Interviewer: The target is a bacterial Imm27 family immunity protein, with this sequence: MNIQPDEASIVGTWILQEGKIVSDTACKRIESLVQSELVFVARGKSGWEVLYVDVNDGRYWEQTFPHSEMHGGGPPMLQVIELKDAAHKYELPDR

The starting nanobody is: QVQLQESGGGLVQAGGSLRLSCAASGNTSDIIFMGWYRQAPGKEREFVAAIVRFGNTKYADSVKGRFTISRDNAKNTVYLQMNSLKPEDTAVYYCASGDGDYWGQGTQVTVSS

Predicted starting complex, target first:
């Protein structure tokens, strides 16, 4: 469950089981991580993108929905983002 | 270009309290989170508590309910109130700023039984 030092992305996938779309284990792991291990920092303007920080190593993580055009928004993705890039995207207090 | 200075460590009896301070100076406007970490002899450094933009906090399970982190934005200072101290809390406590790039020199906390 914990994030490993060499991980830089976690990609959720929706899978088809018995005619229903369900979340895979990566989706569930992302949900658990954002609720318990990562700390919320900011939300993007669209509301779909959320910035978190891992206080154990100082890395910033971004939750996005790369297939947001799908019904229900699609599966989530969690990916490391450099602070420099996050500062522009999330209107952080670097001004 | 951020400097962090811890203070408030010392010797205290089990069950007692201490309040640590971490004063930040330099280019502090870019700090996203500040946190406390500790390292006991022969052990790896471990996370204790952090405070993030808008006041969101996180605590290690071992200190929840006993330690409280807070921030005085006017002073660029973060505090760690440590109550109900146990011998297991004995360690050097380090303050770190948002990116993990900046660390203080550490302050010793010793809890006697």
């Amino acid at each position: 469950m914990n994030i490993q030092p060499d991980e830089a992305s976690i990609v959720g996938t929706w899978i088809l089981q018995e005619g229903k779309i369900v979340s895979d284990t990566a989706c569930k792991r992302i949900e658990s991580l954002v609720q318990s291990e990562l700390v919320f920092v900011a939300r993007g303007k669209s509301g779909w993108e959320v910035l978190y920080v891992d206080v154990n190593d100082g890395r910033y993580w971004e939750q996005t929905f790369p297939h947001s055009e799908m019904h229900g928004g699609g599966p989530p993705m969690l990916q490391v983002i450099e602070l420099k890039d996050a500062a522009h995207k999330y209107e952080l207090p670097d001004r | 270009q951020v400097q962090l200075q811890e203070s408030g460590g010392g010797l205290v009896q089990a069950g007692g309290s201490l309040r640590l301070s971490c004063a930040a100076s330099g280019n502090t406007s870019d700090i996203i989170f500040m946190g406390w970490y500790r390292q006991a002899p022969g052990k790896e450094r471990e996370f204790v508590a952090a405070i993030v933009r808008f006041g969101n906090t996180k605590y290690a399970d071992s200190v929840k309910g006993r330690f409280t982190i807070s921030r005085d934005n006017a002073k660029n200072t973060v505090y760690l109130q440590m109550n109900s101290l146990k011998p297991e809390d004995t360690a050097v406590y380090y303050c770190a700023s948002g990116d993990g790039d900046y660390w203080g020199q550490g302050t010793q906390v010793t809890v006697s039984s």

Designer: All structures and binding outcomes here are computed predictions, not measurements.

Interviewer: Numbering sequentially along each chain, what does p.Arg53Ile in CDR2 do?

Designer: It is predicted to be helpful. Arginine lies against the target's Leu92 and Pro93. Isoleucine keeps Pro93, while the neighbouring binder residue Phe54 takes up Leu92. A compact hydrophobic side chain probably suits this nonpolar patch better than a long, charged one. This mutant becomes the parent sequence.

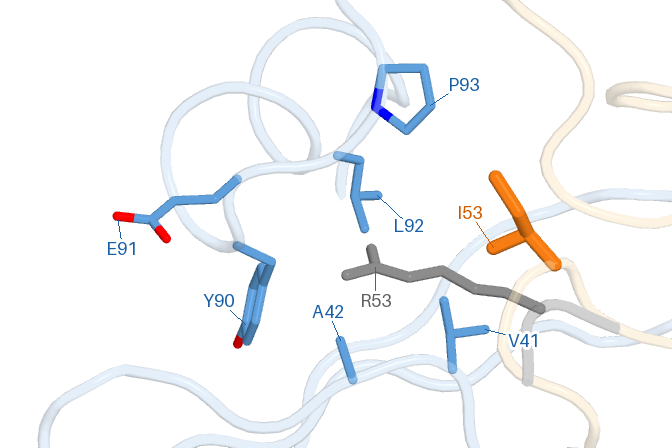
The p.Arg53Ile site, with the old side chain in gray, the new one in orange and target residues, including Leu92 and Pro93, in blue. In every panel, a dashed line is a polar contact in that particular model; some don't hold up in repeat predictions, and the text doesn't count them.

Interviewer: What about p.Ile32Arg in CDR1?

Designer: Affinity is expected to fall sharply. Isoleucine nestles against the target's Tyr60, Leu83 and Leu92, whereas the arginine mutant cannot be placed reliably on the target. Burying a charge among those hydrophobic groups is probably costly, and isoleucine stays.

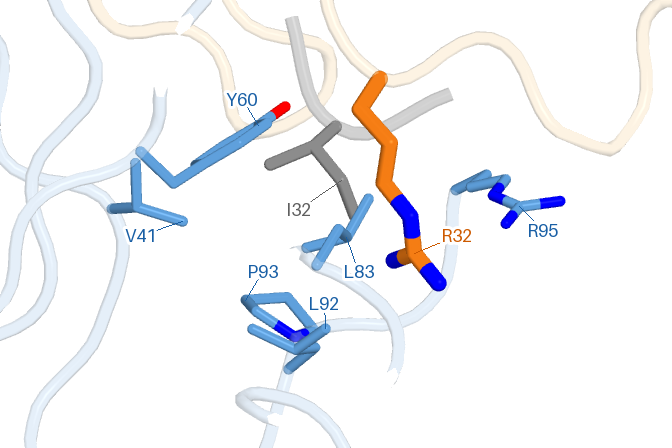
The p.Ile32Arg substitution with target residues Tyr60, Leu83 and Leu92.

Interviewer: How does p.Phe54Leu in CDR2 fare?

Designer: It is predicted to be harmful. Phenylalanine spans the target's Val41, Ala42 and Leu92, while leucine rests on Pro93 instead. Binder Ile32 also trades target Leu92 for Val41. New contacts from binder Asn76 and Asp99 apparently cannot make up for the broad ring, which is retained.

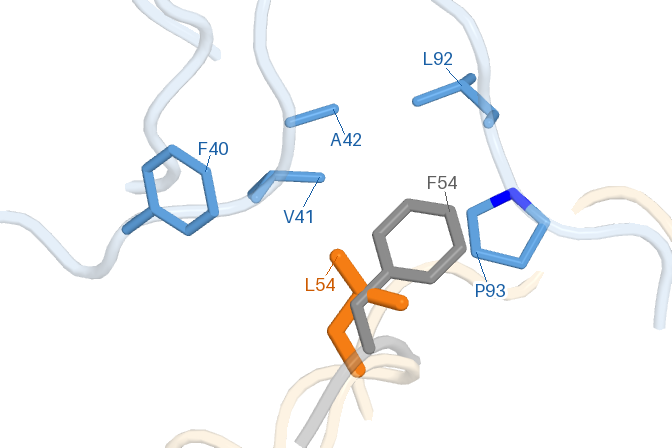
The p.Phe54Leu site with target Val41, Ala42, Leu92 and Pro93.

Interviewer: And p.Asp30Tyr in CDR1?

Designer: That is predicted to be harmless, with no gain, so the parent sequence stands. Aspartate forms a salt bridge with the target's Arg95, and tyrosine hydrogen-bonds to the same residue. The charge pairing seems dispensable.

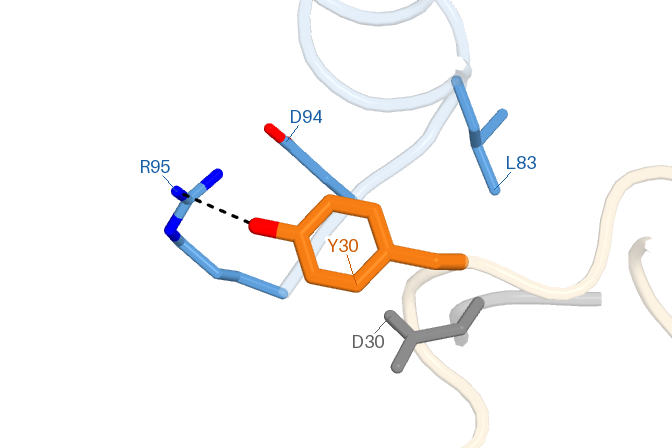
A view of p.Asp30Tyr with target Asp94 and Arg95.

Interviewer: What happens with p.Ile32Leu?

Designer: It is expected to reduce affinity and is dropped. Both isomers touch the target's Tyr60, Leu83 and Leu92, so the contacts do not explain the loss. Isoleucine branches closer to the backbone, and that shape may fit better.

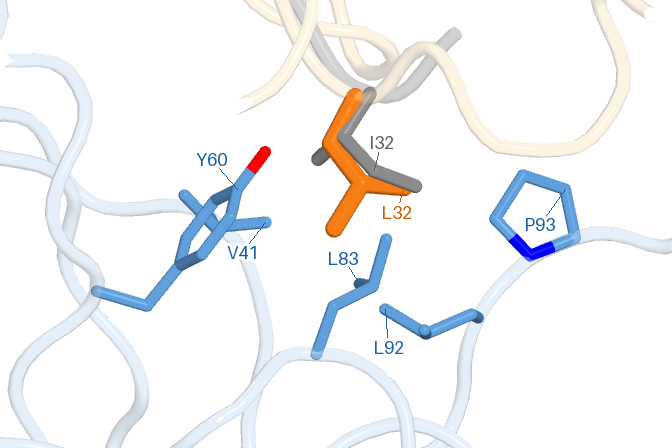
The p.Ile32Leu site with target Tyr60, Leu83 and Leu92.

Interviewer: What comes of p.Asn27Ser, also in CDR1?

Designer: Predicted affinity is about the same. Asparagine only grazes the target's Arg95, and serine makes no lasting contact, so little seems at stake. The parent sequence is unchanged.

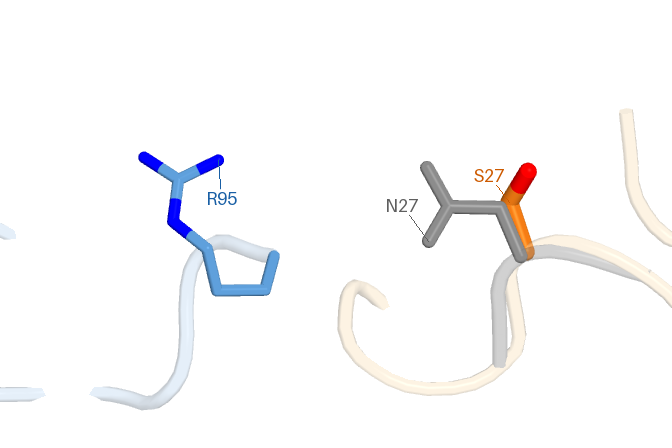
The p.Asn27Ser substitution with target Arg95.

Interviewer: And p.Asn56Tyr in CDR2?

Designer: This one is predicted to be harmful and is set aside. Asparagine brushes the target's Val39 and Phe40, while tyrosine settles against Phe40. Binder Ser29 and Ile32 gain contacts, but binder Phe54 loses target Leu92. Accommodating the large ring may disturb the rest of the loop.

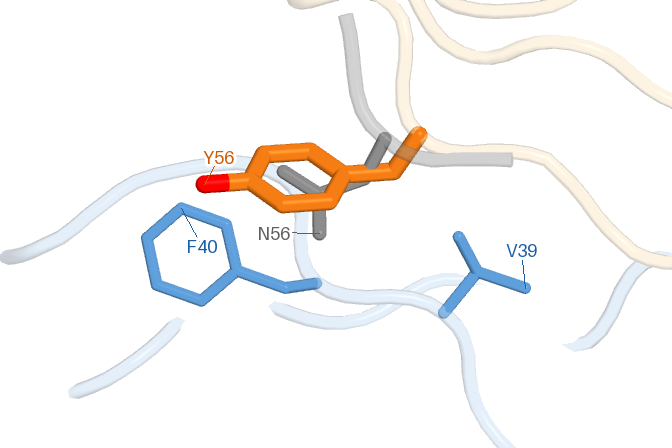
The p.Asn56Tyr site with target Val39 and Phe40.

Interviewer: How does p.Ile53Leu compare with the parent sequence?

Designer: Reduced affinity is expected, so isoleucine remains. Either side chain leans on the target's Pro93, leaving no clear explanation in the contacts. Shape may matter here as well as hydrophobicity.

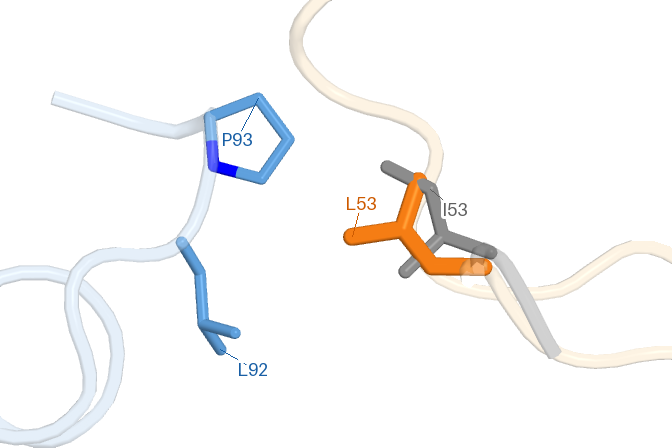
A view of p.Ile53Leu with target Leu92 and Pro93.

Interviewer: What about its neighbour, with p.Val52Trp?

Designer: It is predicted to be very harmful. Valine sits against Val39 and Val41 on a target strand, and with tryptophan no dependable bound arrangement emerges. The bulky indole probably has no room there. Valine stays.

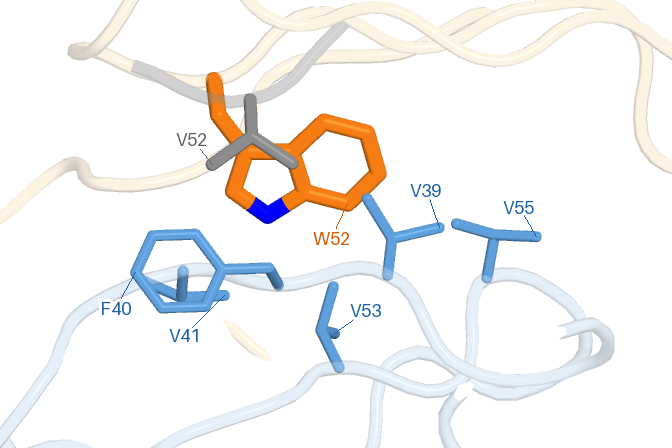
The p.Val52Trp substitution with target Val39, Phe40 and Val41.

Interviewer: What does p.Asn56Ile do?

Designer: It is expected to reduce affinity and is not kept. Isoleucine engages the target's Val39 and Phe40 more fully than asparagine does. Yet, as with tyrosine, binder Ile32 gains target Val41 while binder Phe54 loses target Leu92. Extra local packing may cost a more useful contact nearby.

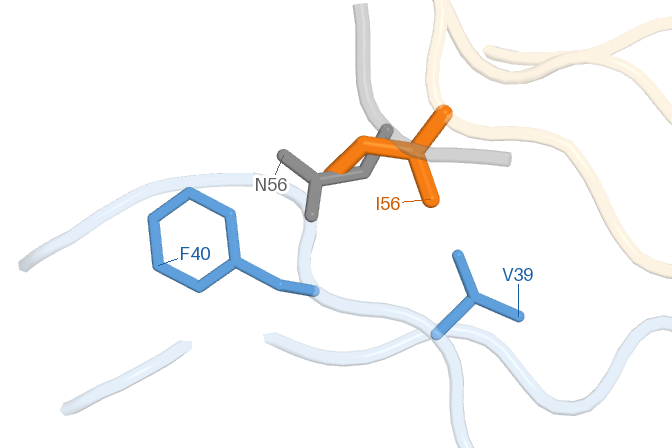
The p.Asn56Ile site with target Val39 and Phe40.

Interviewer: Back in CDR1, how about p.Asp30Ser?

Designer: The prediction is that it is harmless, though it is not adopted. Serine gives up the salt bridge to the target's Arg95 and finds no stable partner, while binder Ser29 meets target Asp94. Again, that bridge seems to contribute little.

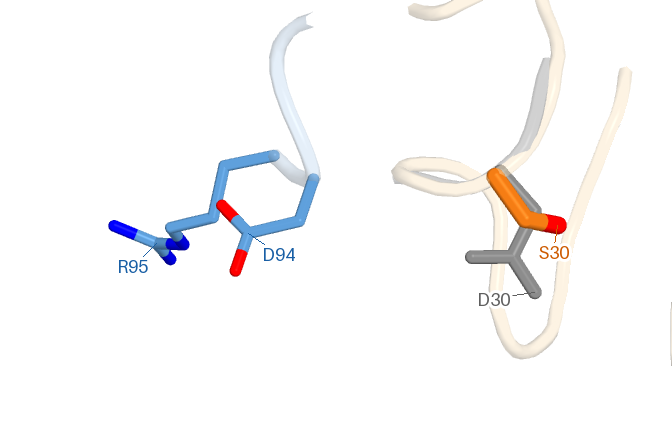
A view of p.Asp30Ser with target Asp94 and Arg95.

Interviewer: And p.Phe54Tyr?

Designer: Little change in affinity is expected, and phenylalanine stays. Tyrosine touches the target's Val41, Ala42 and Leu92 more lightly, and also skims Glu91 and Pro93. Together with the leucine mutant, this suggests that the aromatic ring is what counts.

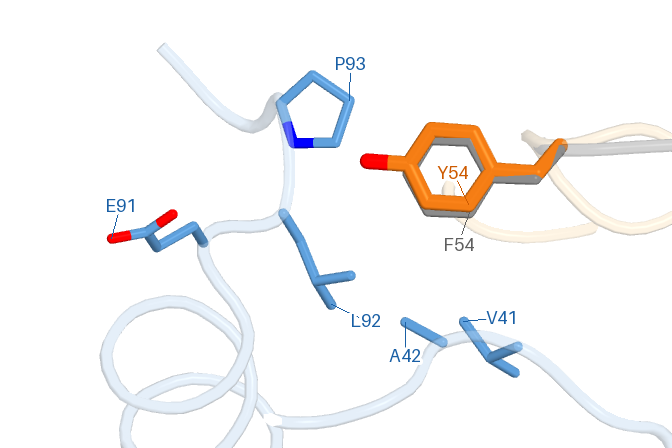
The p.Phe54Tyr site with target Val41, Ala42, Glu91, Leu92 and Pro93.

Interviewer: In CDR3, what is the effect of p.Gly100Leu?

Designer: It is expected to enhance affinity. Glycine has no persistent contact, whereas leucine reaches the target loop at Asp57 and Gly58. The backbone of binder Gly98 also gains a hydrogen bond to target Tyr60. Leucine probably covers unused surface, and replacing a flexible glycine may steady CDR3. This mutant is the new parent sequence.

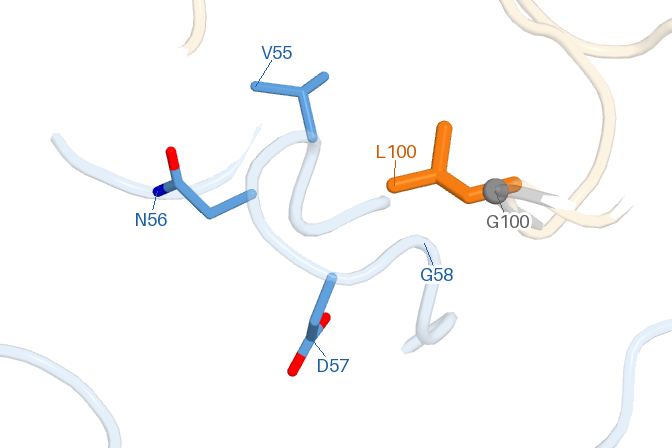
The p.Gly100Leu substitution with target Asp57 and Gly58.

Interviewer: What about p.Lys58Asn in CDR2?

Designer: It is predicted to be harmful, so lysine is retained. Asparagine preserves the hydrogen bond to the target's Ser36 backbone and the contact with Val39, but loses Val55. Binder Phe33 and Ala50 also part from that valine, and the bond from binder Gly98 to target Tyr60 disappears. Lysine's long hydrocarbon stem may help hold the hydrophobic cluster together.

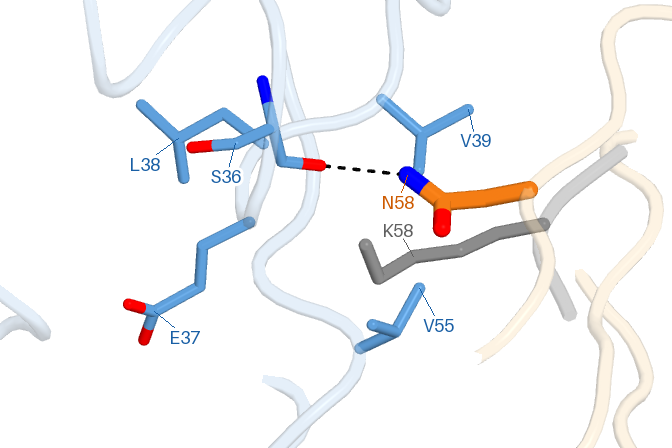
The p.Lys58Asn site with target Ser36, Val39 and Val55.

Interviewer: How does p.Ser29Arg in CDR1 turn out?

Designer: It is predicted to be neutral. Serine skims the target's Pro93, Asp94 and Arg95, while arginine forms a salt bridge with Asp94. Such a pair near the target's chain end may barely repay the cost of shedding water and ordering the side chains. The parent sequence stands.

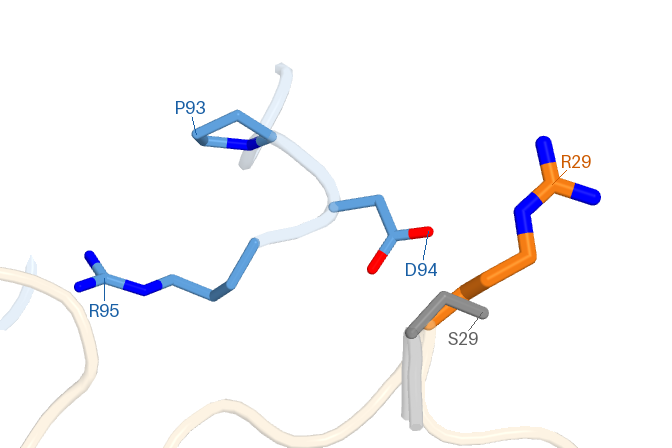
A view of p.Ser29Arg with target Pro93, Asp94 and Arg95.

Interviewer: And p.Asn56Ser?

Designer: This substitution is predicted to be helpful. In place of asparagine's glancing contacts, serine hydrogen-bonds to the backbone of the target's Phe40. Binder Asp99 also replaces binder Gly98 in bonding to target Tyr60. A small hydroxyl-bearing side chain seems to reach the strand without the disturbance seen with tyrosine or isoleucine. It joins the parent sequence.

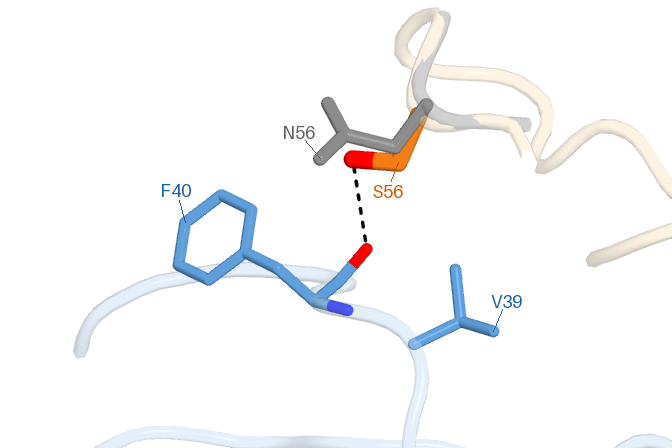
The p.Asn56Ser site with target Val39 and Phe40.

Interviewer: What happens with p.Ser29Phe?

Designer: Affinity is expected to hold roughly steady, and serine stays. In the current parent sequence, serine rests against the target's Arg95, and phenylalanine does the same. The ring finds no new partner.

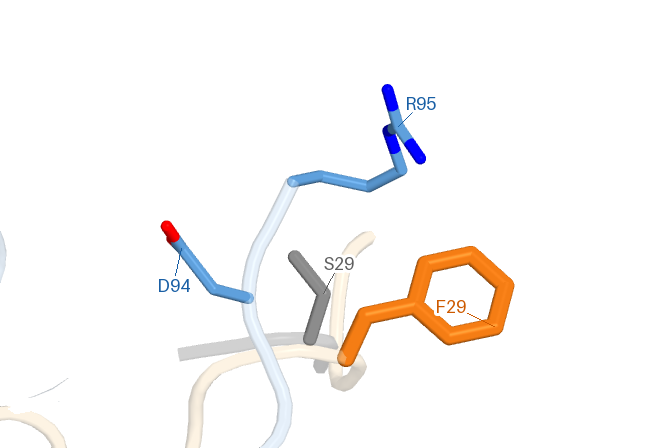
The p.Ser29Phe substitution with target Asp94 and Arg95.

Interviewer: Next to it, what does p.Thr28Ser do?

Designer: It is expected to reduce affinity, so threonine remains. Threonine has no regular target contact, and serine adds a hydrogen bond to the target's Arg95 backbone. However, binder Val52 loses target Val39, and binder Asp99 loses its bond to target Tyr60. The nanobody may shift, though the contacts do not reveal why.

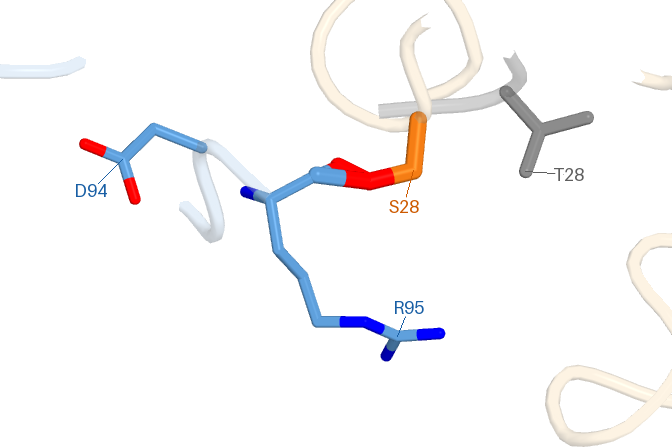
A view of p.Thr28Ser with target Asp94 and Arg95.

Interviewer: How about p.Leu100Tyr in CDR3?

Designer: It is predicted to be severely harmful and is discarded. Leucine's packing against the target's Asp57 and Gly58 is lost. Tyrosine only grazes target Arg95, on a different loop, and binder Phe33 now meets target Tyr60. This suggests that the ring fits leucine's place poorly and the nanobody reorients.

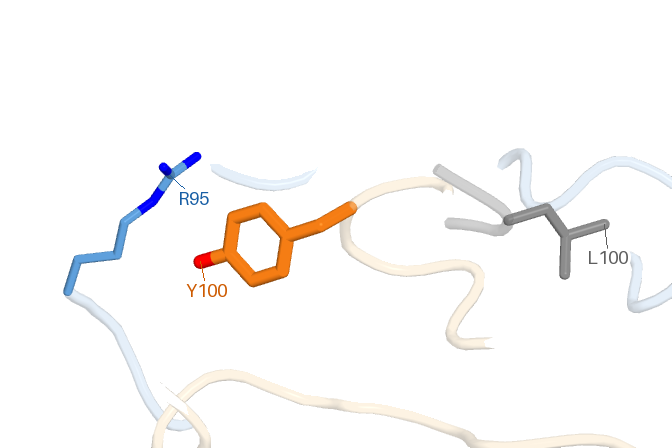
The p.Leu100Tyr site with target Arg95, showing the old binder laid onto the new pose.

Interviewer: Which design is best overall?

Designer: The one carrying p.Arg53Ile/p.Asn56Ser/p.Gly100Leu. Together these are expected to enhance affinity greatly over the starting nanobody, and the interface is modelled with confidence. Its sequence is: QVQLQESGGGLVQAGGSLRLSCAASGNTSDIIFMGWYRQAPGKEREFVAAIVIFGSTKYADSVKGRFTISRDNAKNTVYLQMNSLKPEDTAVYYCASGDLDYWGQGTQVTVSS

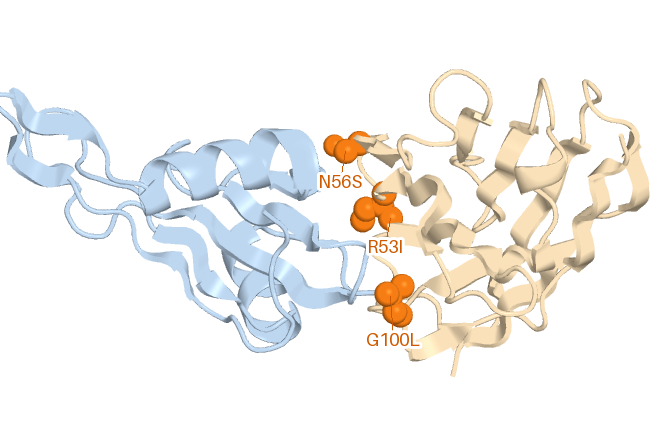
The whole final complex, with the target in pale blue, the binder in pale orange and the side chains of p.Arg53Ile/p.Asn56Ser/p.Gly100Leu as orange spheres.

Interviewer: What does this target want from a binder?

Designer: The predictions favor closely fitted hydrophobic side chains. On the binder, that means Ile32 against target Tyr60 and Leu92, a small Val52 against target Val39 and Val41, Ile53 against target Pro93, and an aromatic ring at position 54. Binder Leu100 extends the interface to target Asp57 and Gly58.

The target's Val55 is surrounded by binder Phe33, Phe47, Ala50 and Lys58, with binder Tyr37 bonding to its backbone. Of these, only Lys58 is varied, and its long side chain is preferred to asparagine. At binder position 56, the favored choice is a small serine that bonds to the target's backbone.

The predictions argue against arginine at binder position 32, leucine at 32, 53 or 54, large rings at 52 or 100, bulky hydrophobic groups at 56, and serine in place of Thr28. Binder positions 29 and 30 tolerate varied side chains, and salt bridges from them to the target's Asp94 or Arg95 offer little predicted benefit.